The target is a bacterial integron gene cassette protein, or possibly one domain of it: MSEYKFTQYFENDVLLKRPYLKKEWCIRVIQNPLKCEPQENNRFRFWGIIPEFDNKILRVITLENKTTIHNAFPDRRFKL

The starting binder is a 126-residue nanobody: QVQLQESGGGLVQAGGSLRLSCAASGNIDSIVVVGWYRQAPGKERELVASIFRSGTTYYADSVKGRFTISRDNAKNTVYLQMNSLKPEDTAVYYCAATALVPPSPGGPELELEDYWGQGTQVTVSS

Co-folded model of the target and the binder:
């Protein structure tokens, strides 16, 4: 079973800046990604839909393990 | 294109149960999430429950523990089992599917399109 964790940056910075975010949204995006790809600094980025947030797409960034959430924000556009 | 056909609405006494069905046809492989919404007279439409392709579910707080969303992949049908119904559940219920569609030139990398059924009335009498 995967265990999900959140970095101190997420807890102390991201949630403060974006108090509407829910941790459960981030986990759901990782579990139901529209897309996942690697990014710099050995991180991964995921995109997923949040139905109860007006079907917005949320970008979620994890550490290398894909289960420690570092950042998240609504992403109105992204390119393949 | 996706077409949705709802069924199962009706009149029921408080405490009763109903099961709504949403049968999908067309390009169903593009669907990433199906949701049930409801709209009571004079109120805005609200999301009641959703089910993702993976089987992950979401429920609004007002229906948790009473409503269950499920899917039968062989029939391409999503269900909403509504138990312990209250007069406050009276509304038109809509099925909606969100599908991933090919992006337009110059547009976003991913494009989503919503498809809606015509709605089915649920009336809960006291």
């Amino acid at each position: 079973m995967s265990e999900y964790k959140f970095t101190q940056y997420f807890e102390n910075d991201v949630l403060l800046k974006r108090p509407y975010l829910k941790k459960e949204w981030c986990i759901r995006v990782i579990q139901n990604p529209l897309k996942c790809e690697p990014q710099e600094n050995n991180r991964f980025r995921f995109w997923g839909i949040i139905p109860e947030f007006d079907n917005k797409i949320l970008r979620v960034i994890t550490l290398e393990n894909k289960t420690t959430i570092h950042n998240a924000f609504p992403d109105r556009r992204f390119k393949l | 294109q996706v077409q949705l056909q709802e069924s199962g609405g009706g009149l029921v006494q408080a405490g009763g149960s109903l099961r709504l069905s949403c049968a999908a046809s067309g390009n169903i492989d593009s669907i990433v999430v199906v949701g049930w919404y409801r709209q009571a007279p004079g109120k805005e439409r609200e999301l009641v429950a959703s089910i993702f392709r993976s089987g992950t579910t979401y429920y609004a707080d007002s229906v948790k523990g009473r409503f269950t969303i499920s899917r039968d992949n062989a029939k391409n049908t999503v269900y909403l089992q509504m138990n312990s119904l209250k007069p406050e559940d009276t509304a038109v219920y809509y099925c909606a599917a969100t599908a991933l569609v090919p992006p337009s030139p110059g547009g976003p990398e991913l494009e989503l399109e919503d498809y809606w059924g015509q709605g089915t009335q649920v009336t809960v009498s006291s």

The site combines hydrophobic strand residues, target Leu34, Ile49 and Ile57, with Asn55, helical Arg28, and loop residues including Asn32, Pro51, Glu52 and Phe78. The binder's CDR2 loop covers the Arg28 side, while CDR1 and CDR3 lie against the strands. Numbering runs sequentially along each chain and follows no antibody scheme. All structures and binding outcomes here come from prediction, not measurement.

## Trial 1: Larger side chains

Q: What happens when the starting binder takes T56N in CDR2, with L110F and L112W in CDR3?

A: Predicted affinity decreases sharply. Originally, binder Thr56 hydrogen-bonds to target Asn32, and the two leucines cover target Leu34, Phe78, Ile49 and Ile57. The variant cannot be placed reliably, so crowding by the rings is only a possible explanation.

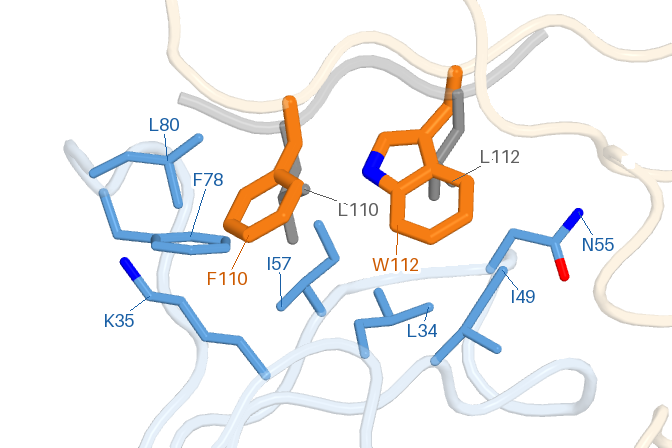
L112W and L110F overlaid on the earlier pose near target Leu34, Ile49, Ile57 and Phe78, with old side chains gray, new ones orange and target residues blue. Only one of the repeated predictions is pictured each time, with dashes for its possible hydrogen bonds; the discussion ignores those that don't recur across predictions.

## Trial 2: Two serines and a leucine

Q: How does L110F fare alongside S50E and S54Q in CDR2?

A: The set is strongly disfavored by the calculation. In the starting binder, Ser50 rests against target Pro51 and Ser54 hydrogen-bonds to target Asn32. Longer side chains may fit poorly there, but no dependable structure emerges, and L110F could also be responsible.

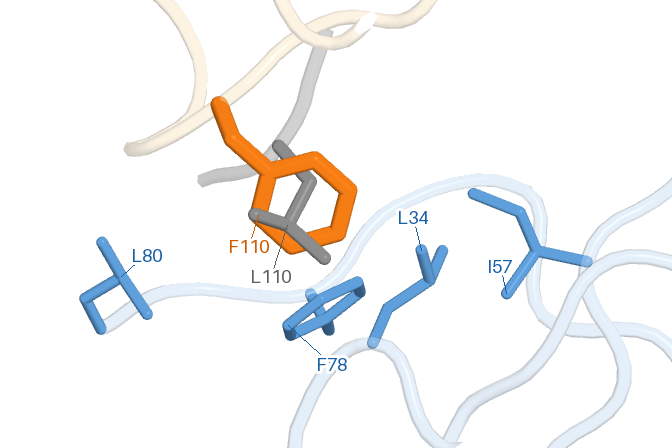
L110F overlaid on the earlier pose, beside target Leu34, Phe78 and Leu80.

## Trial 3: Adding hydroxyls

Q: What do F52Y in CDR2 and E111T in CDR3 do?

A: They bring a large predicted gain, and both are carried forward. Binder Phe52 lies against target Arg28, Asn32, Ile49 and Pro51. Tyrosine keeps most of that packing and adds hydrogen bonds to Arg28 and the backbone of Ile49. Nearby, binder Tyr58 reaches target Arg28, while binder Leu110 moves from target Phe78 to Leu80. Position 111 makes no lasting contact either way, so the tyrosine is the likelier cause, though it is not tested alone.

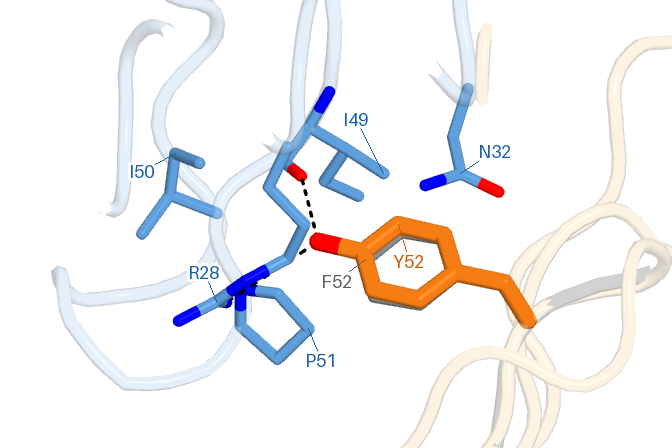
F52Y among target Arg28, Asn32, Ile49 and Pro51.

## Trial 4: Shifting charge

Q: Where do Y58R in CDR2 and T98V and E109N in CDR3 lead?

A: To a large predicted loss, with no trustworthy bound arrangement. Binder Tyr58 normally contacts target Arg28 and Glu52, so an arginine would face like charge as well as opposite charge. Valine lacks the hydroxyl that lets binder Thr98 bond to target Asn55, while binder Glu109 has little contact to lose. The causes cannot be separated.

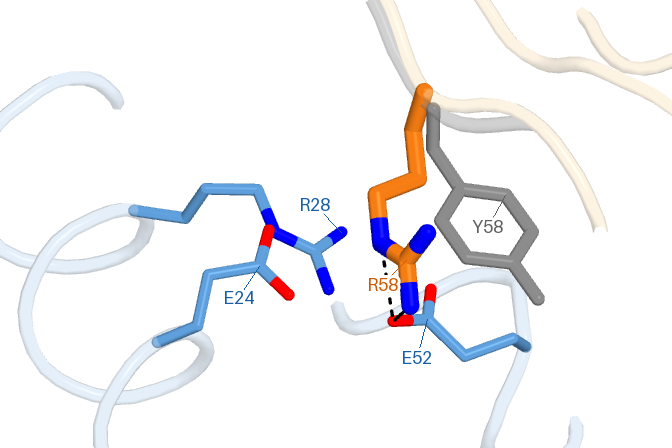
Y58R with target Glu24, Arg28 and Glu52.

## Trial 5: Redistributing bulk

Q: Suppose CDR3 takes T98S, L110A and L112F?

A: This is predicted to weaken binding greatly. Binder Phe112 keeps the leucine's contacts and adds target Phe78. However, binder Ser98 only grazes target Ile49 and Asn55, where threonine packs and hydrogen-bonds, and binder Ala110 lets go of target Leu80. The shorter side chains plausibly leave gaps.

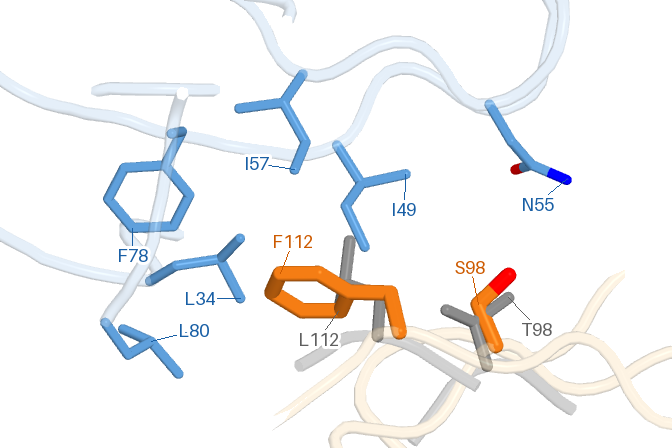
L112F and T98S near target Leu34, Ile49, Asn55, Ile57 and Phe78.

## Trial 6: A more hydrophobic CDR3

Q: What is the effect of L100F with D114I?

A: Predicted affinity increases, and both mutations join the best design so far. Binder Phe100 spans target Leu34 and Leu80, whereas leucine reaches only Leu34. Binder Ile114 settles against target Asn55, which aspartate hardly meets. Asn55 also trades its hydrogen bond with binder Thr98 for one with framework Tyr37. Added nonpolar burial may explain the gain, but the credit belongs to the pair.

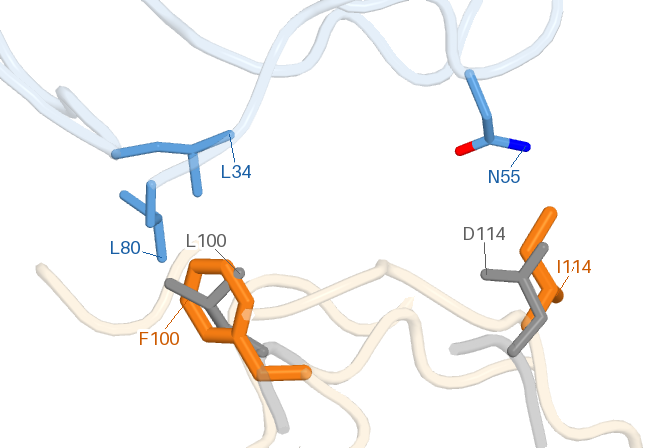
L100F and D114I with target Leu34, Asn55 and Leu80.

## Trial 7: Two prolines

Q: Does it matter if CDR3 acquires P103S and P108R?

A: Predicted affinity is about the same, and the pair is not kept. Neither proline holds a contact with the target. Binder Ser103 makes none either, and binder Arg108 merely brushes target Leu80, consistent with both positions being peripheral.

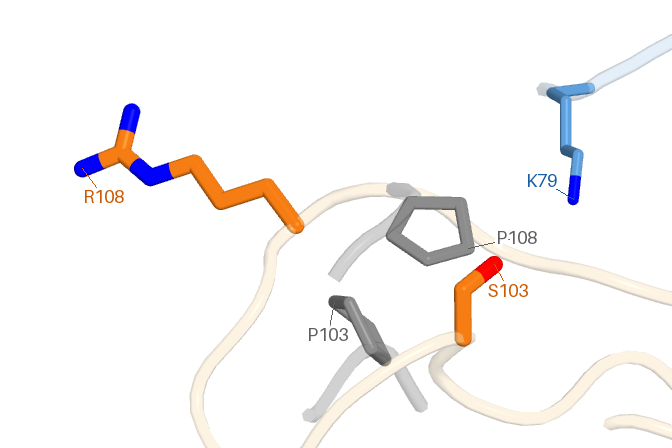
P108R and P103S near target Lys79, with the old binder overlaid on the new pose.

## Trial 8: Across CDR1 and CDR2

Q: How does the calculation judge V33L, S50N and Y58L?

A: They are computed to be highly unfavorable. Binder Val33 touches target Ile49 and Pro51, but leucine keeps only Pro51. Binder Asn50 stays on that proline, binder Leu58 adds it to the tyrosine's contacts, and binder Thr56 loses target Arg28. These modest shifts do not clearly explain so large a drop.

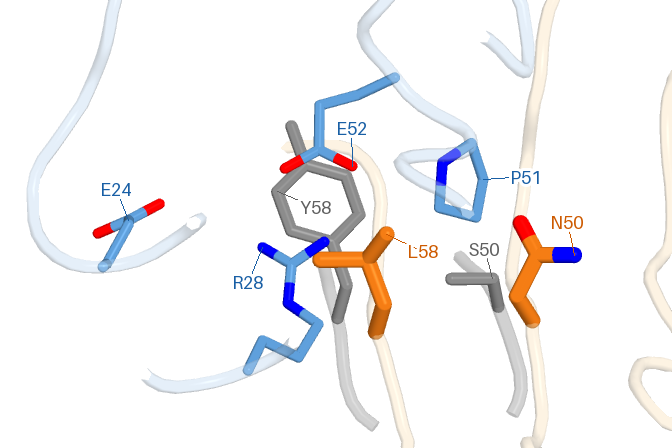
Y58L and S50N beside target Arg28, Pro51 and Glu52.

## Trial 9: Moving a ring

Q: What if CDR3 relocates its phenylalanine through F100L and L112F, and adds L110I?

A: The result is a predicted loss. Binder position 100 gives up target Leu34, while binder Ile110 retains target Leu80. Binder Phe112 extends from target Ile57 to Leu34 and Ile49. Despite that wider reach, a ring seems better placed at 100, although L110I may contribute.

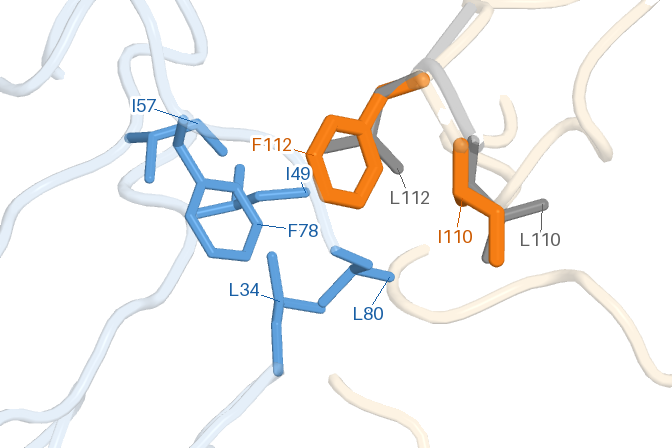
L112F and L110I near target Leu34, Ile49, Ile57 and Leu80.

## Trial 10: Moving a tyrosine

Q: And S50Y and Y52L in CDR2, together with T98I in CDR3?

A: Predicted affinity decreases steeply. Binder Tyr50 gains hydrogen bonds to target Arg28 and Glu52, but binder Leu52 loses those to target Arg28 and the Ile49 backbone. Binder Ile98 adds target Leu80, while binder Tyr37 loses its bond to target Asn55. Binder Thr56 and Tyr58 also leave target Arg28. The new bonds apparently cannot repay the disrupted network.

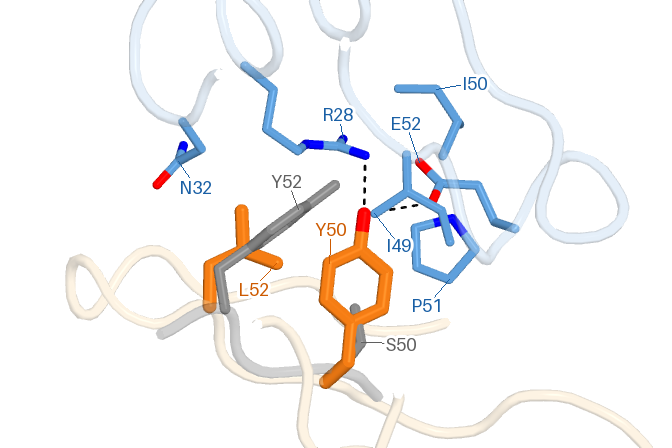
Y52L and S50Y among target Arg28, Asn32, Ile49, Pro51 and Glu52.

## Trial 11: Longer reach

Q: What comes of pairing S54Q in CDR2 with L112W in CDR3?

A: The pair is disfavored by the calculation. Binder Gln54 still touches target Asn32 but loses serine's hydrogen bond. Binder Trp112 spreads beyond target Ile57 to Leu34 and Phe78. The missing bond, the added bulk or both could account for the loss.

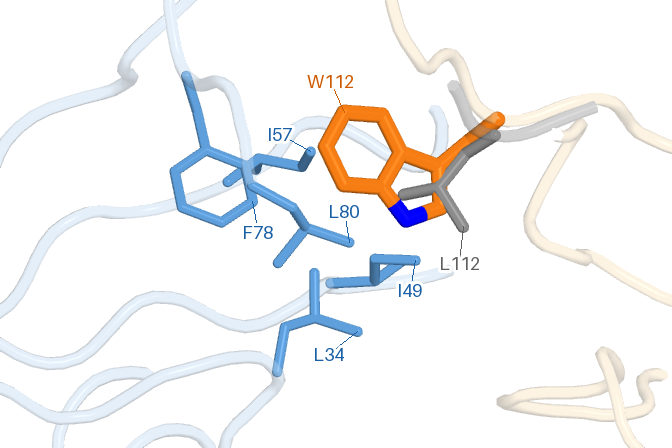
L112W with target Leu34, Ile57 and Phe78.

## Trial 12: A mutation in each CDR

Q: How does the binder respond to V33R, S50M and E109W?

A: With a large predicted loss, and its placement becomes uncertain. Binder Val33 and Ser50 are small residues against target Pro51, with the valine also on target Ile49, so long or charged replacements may not fit. Binder Glu109 only skims target Leu80, and the tryptophan's role is unclear.

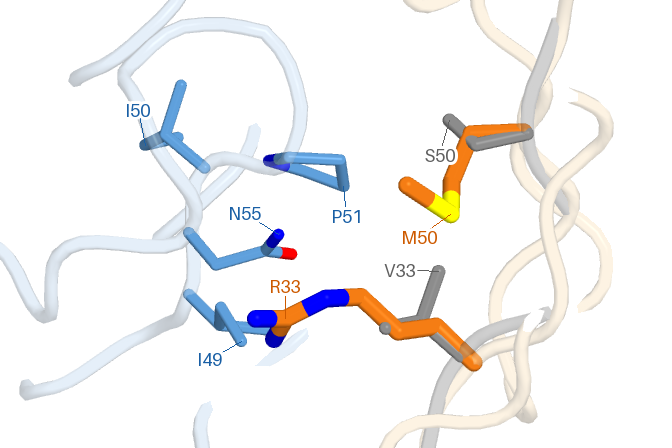
V33R and S50M overlaid on the earlier pose near target Ile49, Pro51 and Asn55.

## Trial 13: Branches and an amide

Q: What about S50T in CDR2, with P108V and L112Q in CDR3?

A: The set is computed to be roughly neutral and is not adopted. Binder Thr50 preserves contact with target Pro51, and binder Val108 scarcely reaches target Leu80. Binder Gln112 exchanges packing against target Ile57 for a hydrogen bond to the target Asn55 backbone. Binder Phe100 picks up target Ile49, Ile57 and Phe78, perhaps offsetting packing lost here and at binder Val33 and Thr56.

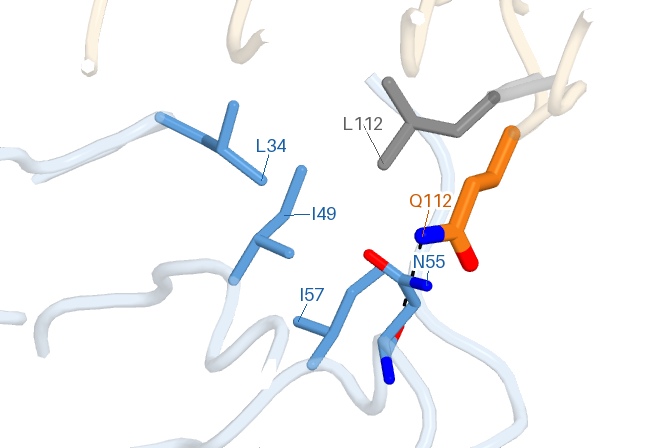
L112Q beside target Ile49, Asn55 and Ile57.

## Trial 14: Along CDR3

Q: Which way do T98N, P103S and L112V move the prediction?

A: They are predicted to strengthen binding, and all three are carried forward. Binder Asn98 keeps threonine's contact with target Ile49 and restores a hydrogen bond to target Asn55. Binder Val112 holds target Ile57 with less bulk, and binder Ser103 just grazes target Lys79. Binder Val33 and Tyr52 lose target Pro51. The restored bond is a plausible contributor, though no variant isolates it.

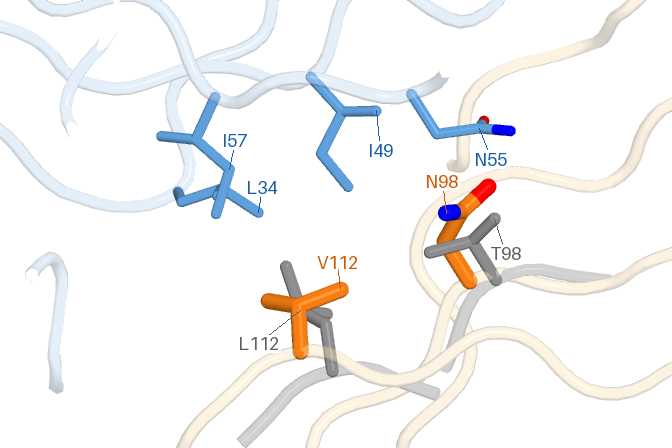
L112V and T98N with target Leu34, Ile49, Asn55 and Ile57.

## Trial 15: Changing polarity

Q: What follows from N98E and T111V in CDR3?

A: Predicted affinity decreases. Binder Glu98 touches target Ile49 and Asn55 without asparagine's hydrogen bond. Binder Val111 sits more firmly on target Lys79, and binder Tyr52 and Val112 gain packing. Losing the bond and placing a charge beside a hydrophobic residue may outweigh those additions.

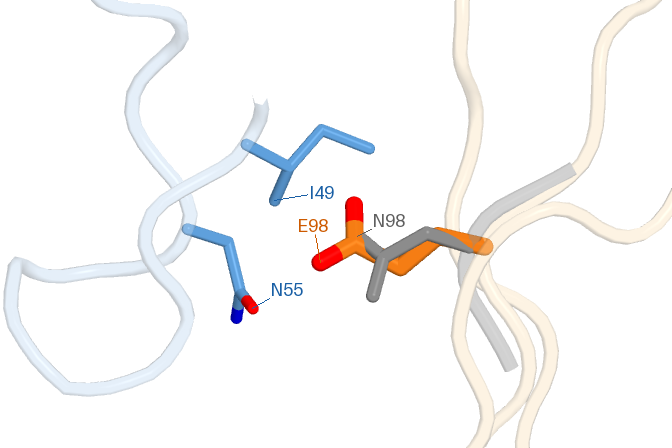
N98E next to target Ile49 and Asn55.

## Trial 16: The CDR2 tyrosines

Q: What happens with Y52W and Y58L, plus S103N in CDR3?

A: Predicted binding is essentially unchanged, so the best design so far stands. Binder Trp52 lacks tyrosine's hydrogen bonds but covers target Arg28, Asn32 and Pro51. Binder Leu58 keeps target Arg28 and swaps Glu52 for Pro51. Binder Asn103, Val112 and Ile114 gain packing against target Lys79, Phe78 and Asn55, respectively, which may compensate.

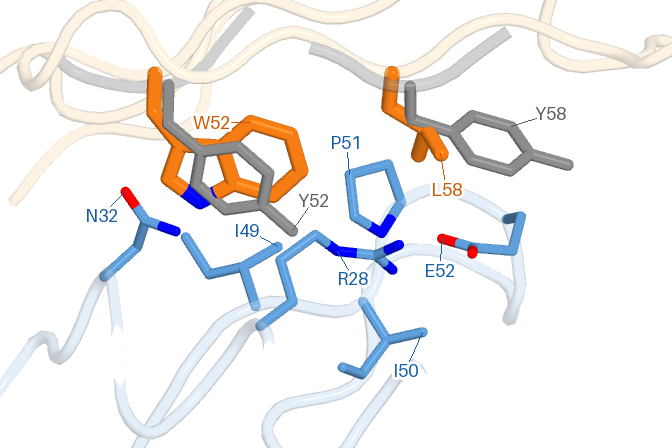
Y52W and Y58L among target Arg28, Asn32, Pro51 and Glu52.

## What the target wants

The overall best design comes from trial 14: QVQLQESGGGLVQAGGSLRLSCAASGNIDSIVVVGWYRQAPGKERELVASIYRSGTTYYADSVKGRFTISRDNAKNTVYLQMNSLKPEDTAVYYCAANAFVPSSPGGPELTVEIYWGQGTQVTVSS

It carries F52Y, T98N, L100F, P103S, E111T, L112V and D114I, giving a confidently modelled interface and a large predicted gain over the start.

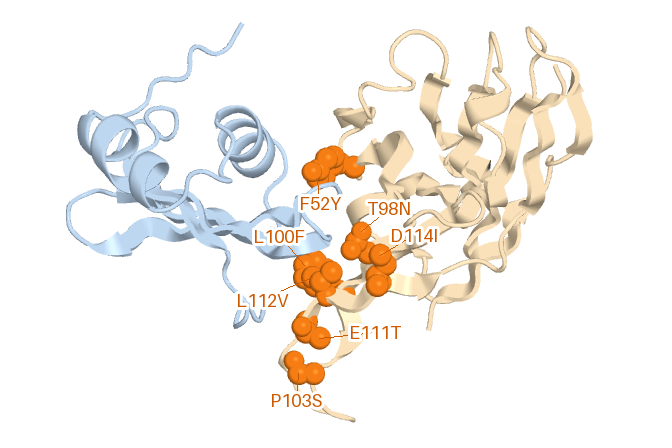
The final complex, with the target pale blue, the binder pale orange and mutated side chains as orange spheres.

In CDR2, the predictions favor an aromatic residue at binder position 52. Tyrosine there bonds to target Arg28 and the Ile49 backbone, and tryptophan is tolerated in combination. They also favor serine or threonine at 50 against target Pro51, and short hydrogen-bonding residues at 54 and 56 for target Asn32. Binder Tyr58 covers target Arg28 and Glu52, though leucine can be tolerated.

Over the strands, they favor a compact valine at binder position 33, and a neutral polar residue at 98, preferably asparagine, joining framework Tyr37 at target Asn55. Binder Phe100 spans target Leu34 and Leu80, binder Leu110 meets Leu80 through packing and a backbone hydrogen bond, and binder Val112 suffices for target Ile57.

The predictions disfavor designs with aromatics at 110 or 112, residues larger than threonine at 50, longer side chains at 33 or 54, or nonpolar or acidic residues at 98. Because these mutations all come in combinations, each warning is an inference, but together they suggest preserving the polar network and adding bulk only selectively.